# Design review: a nanobody against a bacterial DNA methyltransferase

A tryptophan stands out in the largely helical site on this bacterial DNA methyltransferase, offering a broad aromatic surface among aliphatic side chains, histidines and glutamates.

Target sequence: MQPFTQRVISVIRSIPPGRVMSYGQVAAAAGSPRAARQVVRILHSSSEKHGLPWHRVVNKLGEVAIQEEEGRYTQRVLLEGEGVEFGLGGRIDLEEYAHIPELESEPEPDEVDTDPDDIL

Starting nanobody: QVQLVEYGGGSVQAGGYLRLSCVASGSVTNFANEGWYRQAPGKERELVASIISDGYKIYADSVKGRFTISRDNAKNTVYLQMNSLKPEDTAVYYCAALSLSDGAKTYWGQGTQVTVSS

Co-folded model of the target and the binder:
């Protein structure tokens, strides 16, 4: 069994062009459904080092959630370049665009729980 | 602390080619995203091509098949090879790079003029 960070990296790496996942969906697919904030931290610390498609991860409302305005613009432009449409309020329709990863059988997750999700 | 410098802009005739370079220097040179944007007079800035940290490349529909983005990690340089240039490609071209580890900060170059005459 791989550590949670490595499982998160694998899930994010699996998101194909033109599809997205929420932070909470990534956390759940990696075996710790309450760990969405840890997914945010892993994206920020590991995307460059591990070459991740970081732009394909959004919040549970389908919004790009990078706090810095130019980073949000960049993420939106990248997703639009892959054919993802933004609707009213800058929201992606997750029913249309969400990626559902295949999960391997896992005995028990070996994760650190975090605070409950708020909007992630 | 991060500086992006564009090279290779200029004037060419329609059907010609140019190669732009963007050299990164400073405290961060490994980015989540690097790309080229352009802005023509009276138009909004638009994505031309981008390379993501996973190596995936994205092109605007208007340049697909004509432009190629590439990266030389040893030189901290991103290239845009522009072939079969059209007058519609005339714009200021900007290099941009996003660092997530540096607080999700986007760095921009000063821009380089590309002019394609008919």
């Amino acid at each position: 069994m791989q550590p949670f960070t490595q499982r998160v990296i694998s899930v994010i790496r699996s998101i194909p062009p033109g599809r997205v996942m929420s932070y909470g969906q990534v956390a759940a697919a990696a075996g710790s459904p309450r760990a969405a904030r840890q997914v945010v931290r892993i994206l920020h610390s590991s995307s460059e080092k591990h070459g991740l498609p970081w732009h394909r991860v959004v919040n549970k409302l389908g919004e790009v959630a990078i706090q810095e305005e130019e980073g949000r613009y960049t993420q939106r432009v990248l997703l639009e370049g892959e054919g993802v449409e933004f609707g009213l309020g800058g929201r992606i329709d997750l029913e249309e665009y969400a990626h559902i990863p295949e999960l391997e059988s896992e005995p028990e997750p070996d994760e650190v729980d975090t605070d409950p999700d708020d909007i992630l | 602390q991060v500086q992006l410098v564009e090279y290779g802009g200029g004037s060419v005739q329609a059907g010609g080619y140019l190669r732009l370079s963007c050299v990164a220097s400073g405290s961060v040179t490994n980015f989540a995203n690097e790309g080229w944007y352009r802005q023509a007079p009276g138009k909004e800035r638009e994505l031309v091509a981008s390379i993501i940290s996973d190596g995936y490349k994205i092109y605007a529909d208007s340049v697909k098949g004509r432009f190629t983005i590439s990266r030389d990690n040893a030189k901290n340089t991103v290239y845009l090879q522009m072939n079969s240039l059209k007058p519609e490609d005339t714009a200021v071209y900007y290099c941009a790079a996003l660092s997530l580890s540096d607080g999700a900060k986007t760095y921009w170059g000063q821009g380089t003029q590309v002019t394609v005459s008919s």

All structures and binding effects here were computed, and however plausible, none was measured. Numbering is sequential along each chain, without an antibody scheme.

In the starting model, binder Ala32, Asn33, Leu98 and Leu100 gathered around that tryptophan, target Trp54, while CDR2 lay across target Gly51, Pro53, His55 and Leu78. Each mutant was compared with the parent sequence, meaning the best design up to that point.

## 1. S53E/L100Y

Binder Ser53 hydrogen-bonded to the backbone of target Ser47 and Leu52, while Leu100 in CDR3 rested on target Trp54. Predicted affinity decreased sharply. The mutant could not be placed reliably, so its contacts offered no explanation. A glutamate near target Glu48 or a buried tyrosine hydroxyl might have been responsible.

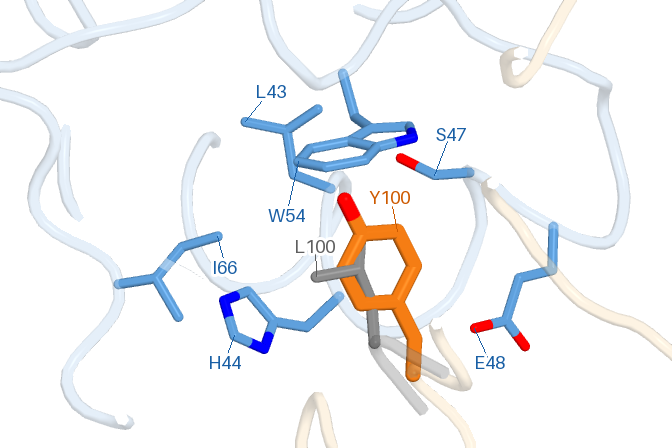
L100Y laid onto the parent's pose near target His44, Ser47 and Trp54, with the old side chain gray, the new one orange and target residues blue. Each close-up shows one of several predicted models, with close polar atoms joined by dashes; the text follows the consensus of the predictions, so the two can differ.

## 2. A104P

Ala104 in CDR3 only grazed target His44, Ile66, Glu68 and Gly71. The change was predicted to be helpful and entered the parent sequence. Proline settled against target Ile66 and Glu68, and binder Leu100 reached target His44. The ring probably added nonpolar contact while stiffening the loop.

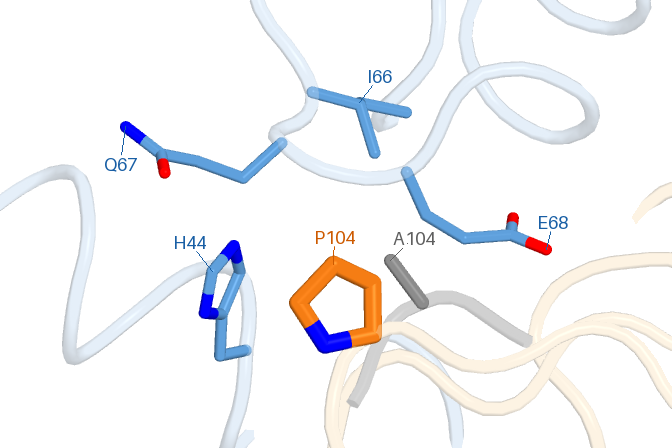
A104P beside target His44, Ile66 and Glu68.

## 3. F31I/I58V

Binder Phe31 brushed target Glu48, and binder Ile58 lay against target Leu78 and Gly81. This pair was expected to reduce affinity greatly. Val58 kept those partners, but binder Leu100 and Ser101 lost backbone hydrogen bonds to target Glu48 and His44. New polar contacts, including a salt bridge from binder Asp54 to target Arg56, apparently did not compensate.

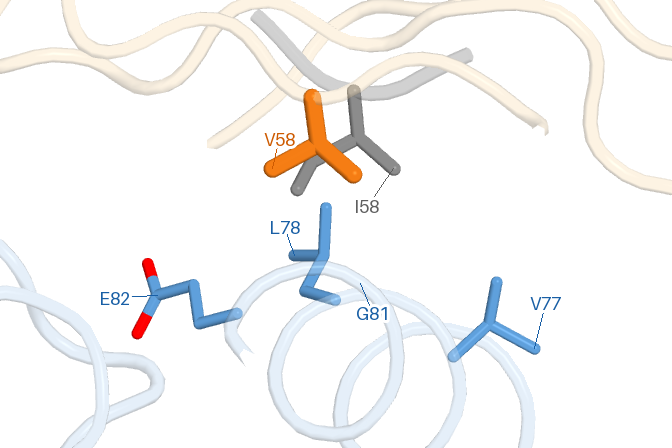
I58V near target Leu78, Gly81 and Glu82.

## 4. N33T/L100F

Binder Asn33 and Leu100 both touched target Trp54, and the leucine also met target His44. Predicted affinity increased, and both changes were kept. Thr33 added target Leu78, while Phe100 spanned target His44, Ser47, Trp54 and Ile66. Fuller packing around the tryptophan was the likely benefit, though neither change was tested alone.

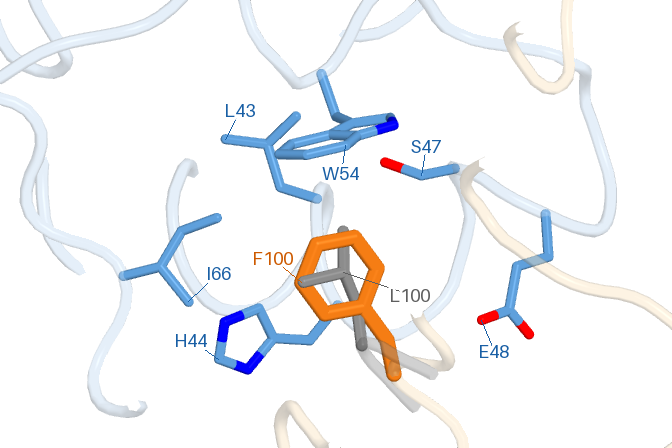
L100F among target His44, Ser47, Trp54 and Ile66.

## 5. S50L/L98Y

Ser50 in CDR2 scarcely reached target Leu78, while Leu98 in CDR3 leaned on target Trp54. The combination was predicted to be very harmful. No dependable binding pose emerged. Tyrosine may have crowded the space beside the tryptophan, but there were no contacts to confirm this.

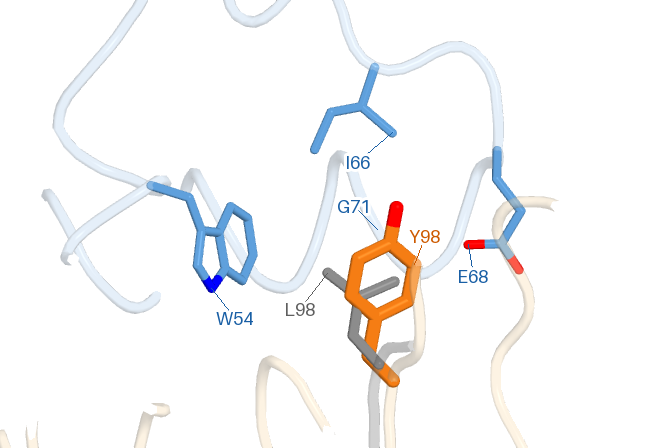
L98Y near target Trp54, Ile66 and Gly71.

## 6. D54W

Binder Asp54 sat against Gly51 in a target loop. With tryptophan there, predicted affinity decreased steeply. The new residue covered target Gly51, Leu52 and Pro53 and hydrogen-bonded to the glycine's backbone, yet binder Thr33, Ser53 and Trp108 all lost contacts. Accommodating the ring may have disturbed the wider interface.

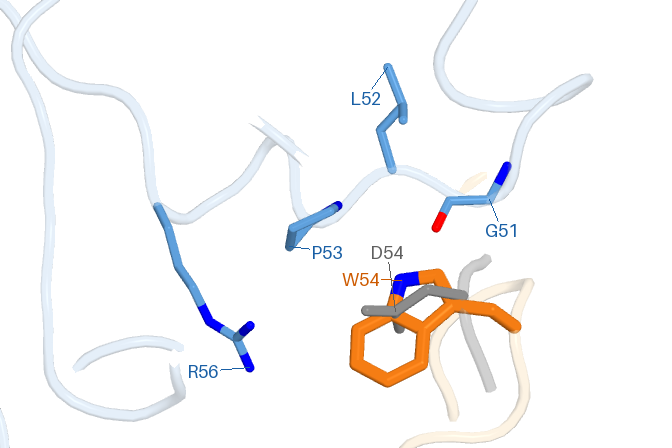
D54W beside target Gly51, Leu52 and Pro53.

## 7. S50Y

Binder Ser50 made only glancing contact with target Leu78. Tyrosine was expected to reduce affinity substantially. It pressed against target Thr74 and Leu78, but binder Thr33 lost that leucine, and hydrogen bonds to target Tyr73 and Gly71 disappeared. The local gain seemingly came at the expense of the surrounding fit.

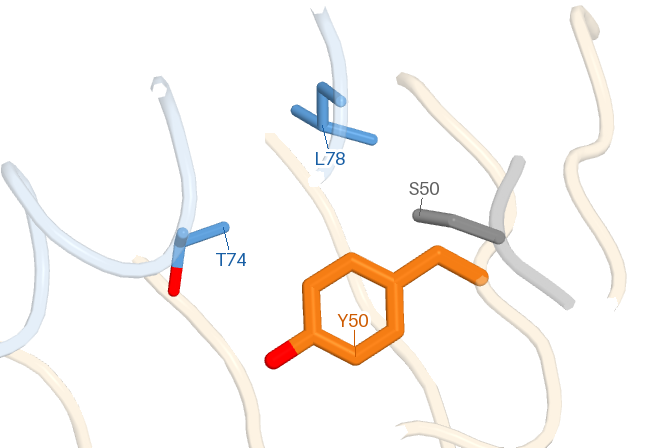
S50Y facing target Thr74 and Leu78.

## 8. S53A

The hydroxyl of binder Ser53 bonded to the backbone of target Ser47 and Leu52. Removing it was predicted to be harmless, though without a gain the parent sequence stayed. Alanine merely skimmed the target. The serine's bonds may have done little more than repay the cost of taking its hydroxyl out of water.

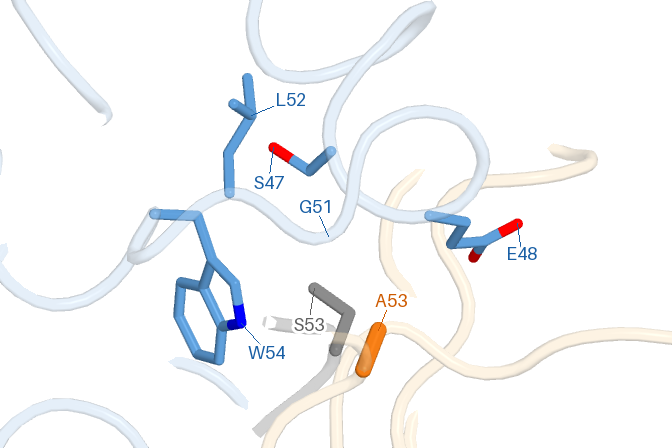
S53A near target Ser47, Gly51 and Leu52.

## 9. N30R/Y56I

Asn30 in CDR1 lightly touched target Glu48 and Lys49, and Tyr56 in CDR2 rested on target Pro17 and Glu82. The mutant was expected to enhance affinity and became the parent sequence. Arg30 hydrogen-bonded to the backbone of target Glu48, while Ile56 met target Pro53. Positive charge near a glutamate, nonpolar packing on proline, or both could have helped.

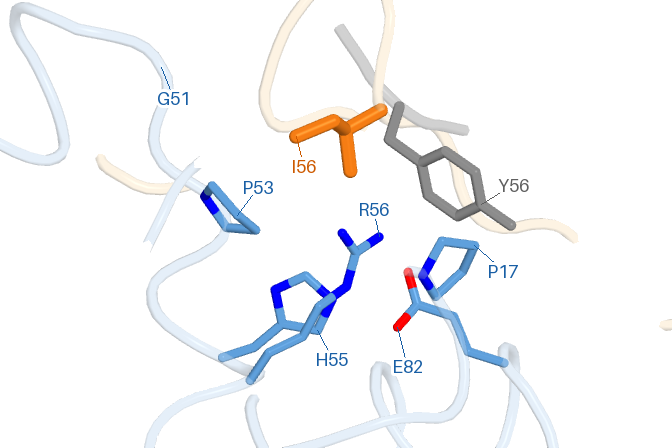
Y56I with target Pro17, Pro53 and Glu82.

## 10. I52R

Binder Ile52 nestled against target Gly51 and His55. Predicted affinity decreased markedly, and the model gave no trustworthy pose. A long, charged side chain was presumably a poor substitute for compact hydrophobic packing, particularly with target Arg56 nearby.

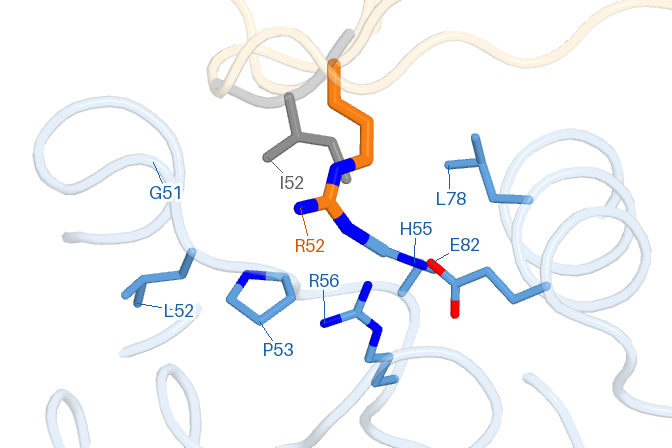
I52R near target Gly51, His55 and Arg56.

## 11. S50N

Binder Ser50 still lay just within reach of target Leu78. Asparagine left predicted affinity essentially unchanged and was not adopted. It made fuller contact with the leucine, while binder Trp108 lost its hydrogen bond to target Glu70, possibly an even trade.

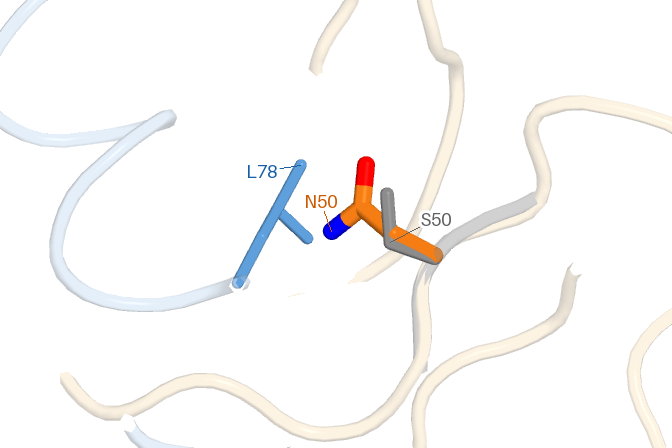
S50N next to target Leu78.

## 12. F31W/T33V

In CDR1, Phe31 grazed target Glu48 and Thr33 sat on target Trp54. These changes were predicted to be strongly harmful. Trp31 gained nothing, and Val33 reached target Leu78 as binder Ile58 lost it. Such modest shifts did not explain the size of the predicted loss.

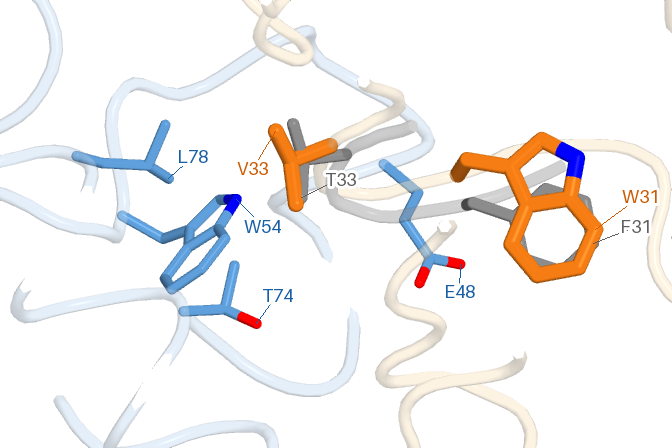
F31W/T33V with target Glu48, Trp54 and Leu78.

## 13. S50W/S101K

Binder Ser50 brushed target Leu78, while binder Ser101 hydrogen-bonded to target Glu48 through both backbone and side chain. The pair was predicted to be harmless but no better, so the parent sequence stood. Trp50 lay against target Thr74 and Leu78 and the framework gained hydrogen bonds to target Tyr73 and Thr74, whereas Lys101 found no stable partner. Gains may have offset losses. Since tryptophan was accommodated here, bulk alone could not explain the S50Y result.

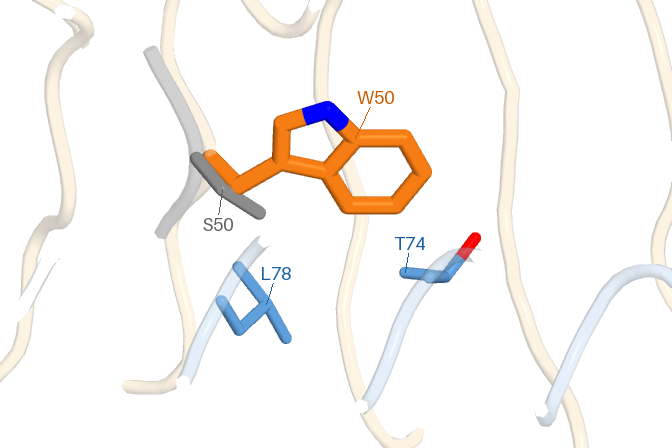
S50W facing target Thr74 and Leu78.

## 14. F100Y/S101N

Binder Phe100 contacted target His44, Ser47, Trp54 and Ile66, and its neighbor Ser101 bonded to target Glu48. A large decrease in predicted affinity followed. Tyr100 kept the same partners, but Asn101 lacked the side-chain bond and binder Pro104 left target Glu68. Because mutant 13 tolerated losing the serine, burial of the tyrosine hydroxyl was a plausible cause, though not an isolated one.

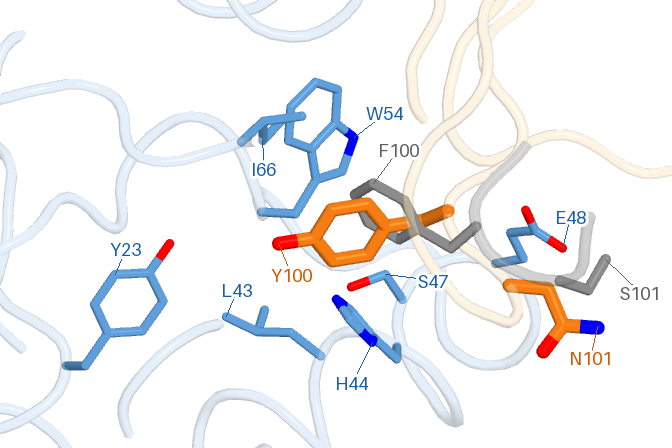
F100Y/S101N among target His44, Glu48, Trp54 and Ile66.

## 15. L98F/F100L

Binder Leu98 touched target Trp54 and Gly71, while binder Phe100 spread from target His44 to Ile66. Swapping the two was expected to reduce affinity considerably. Phe98 picked up target Ile66, but Leu100 lost both that residue and target Ser47. The placement of the aromatic ring appeared to matter more than overall hydrophobicity.

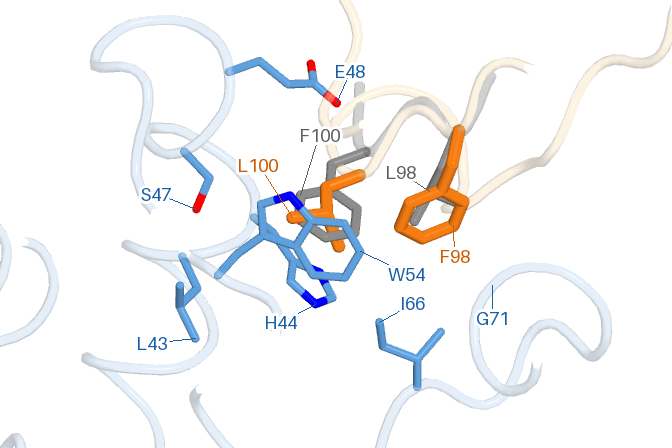
L98F/F100L around target Ser47, Trp54, Ile66 and Gly71.

## 16. A32N/I56V

Binder Ala32 lay against target Trp54 and made a backbone hydrogen bond to it, while binder Ile56 covered target Pro53. The mutant was predicted to be highly harmful. Asn32 lost that bond, Val56 no longer reached the proline, and CDR3 lost its backbone bonds to target Glu48. Crowding at one position or underfilling at the other could have contributed.

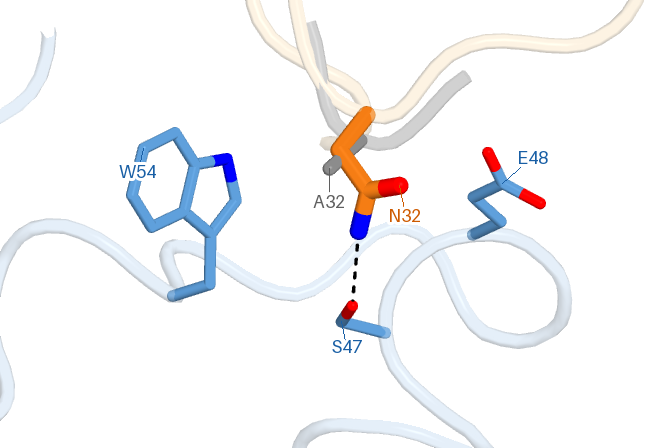
A32N beside target Ser47, Glu48 and Trp54.

## 17. I56R/S101R

Binder Ile56 rested on target Pro53, and binder Ser101 held target Glu48. Predicted affinity decreased greatly. The binder's new Arg56 formed a salt bridge with target Glu82 but also approached the target's own Arg56, and Arg101 hardly engaged target Glu48. Repulsion and lost hydrogen bonds may have outweighed the bridge.

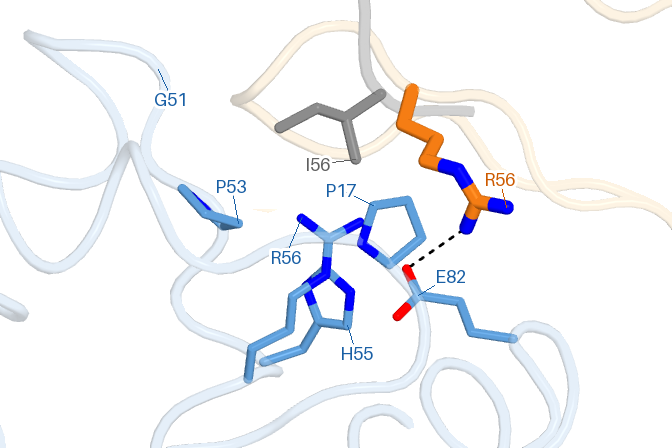
I56R near target Pro17, Pro53, Arg56 and Glu82.

## The resulting design

The best design was mutant 9, which carried N30R/N33T/Y56I/L100F/A104P. Its interface was modelled with confidence, and its predicted affinity was far above that of the start.

Final sequence: QVQLVEYGGGSVQAGGYLRLSCVASGSVTRFATEGWYRQAPGKERELVASIISDGIKIYADSVKGRFTISRDNAKNTVYLQMNSLKPEDTAVYYCAALSFSDGPKTYWGQGTQVTVSS

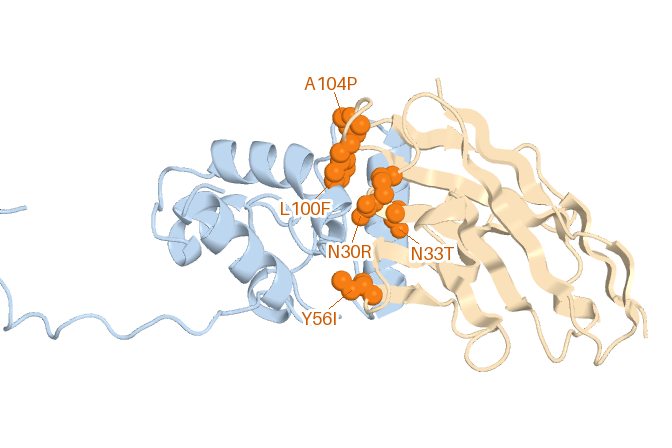
The final complex, with the target pale blue, the binder pale orange and side chains that differ from the start as orange spheres.

## What this target wants

The predictions favored close, mostly nonpolar packing around target Trp54 and Ile66, supplied by small binder residues at 32 and 33, leucine at 98, phenylalanine at 100 and proline at 104. Binder isoleucines at 52, 56 and 58 extended the interface over target His55, Pro53 and Leu78. Polar residues served the acidic edges, with binder Arg30 and Ser101 at target Glu48, and binder Thr106 and Trp108 at target Glu68 and Glu70. Among the retained changes, only A104P was tested alone.

The predictions tolerated alanine at binder position 53 and asparagine at 50, but disfavored arginine at 52, tryptophan at 54 and tyrosine at 50. Paired changes also cautioned, less directly, against tyrosine at 100, aromatic rings at 98, replacing Phe31, and shortening Ile56 or Ile58. An extra contact or salt bridge was not enough to raise predicted affinity, so each is best weighed against what the rest of the interface loses.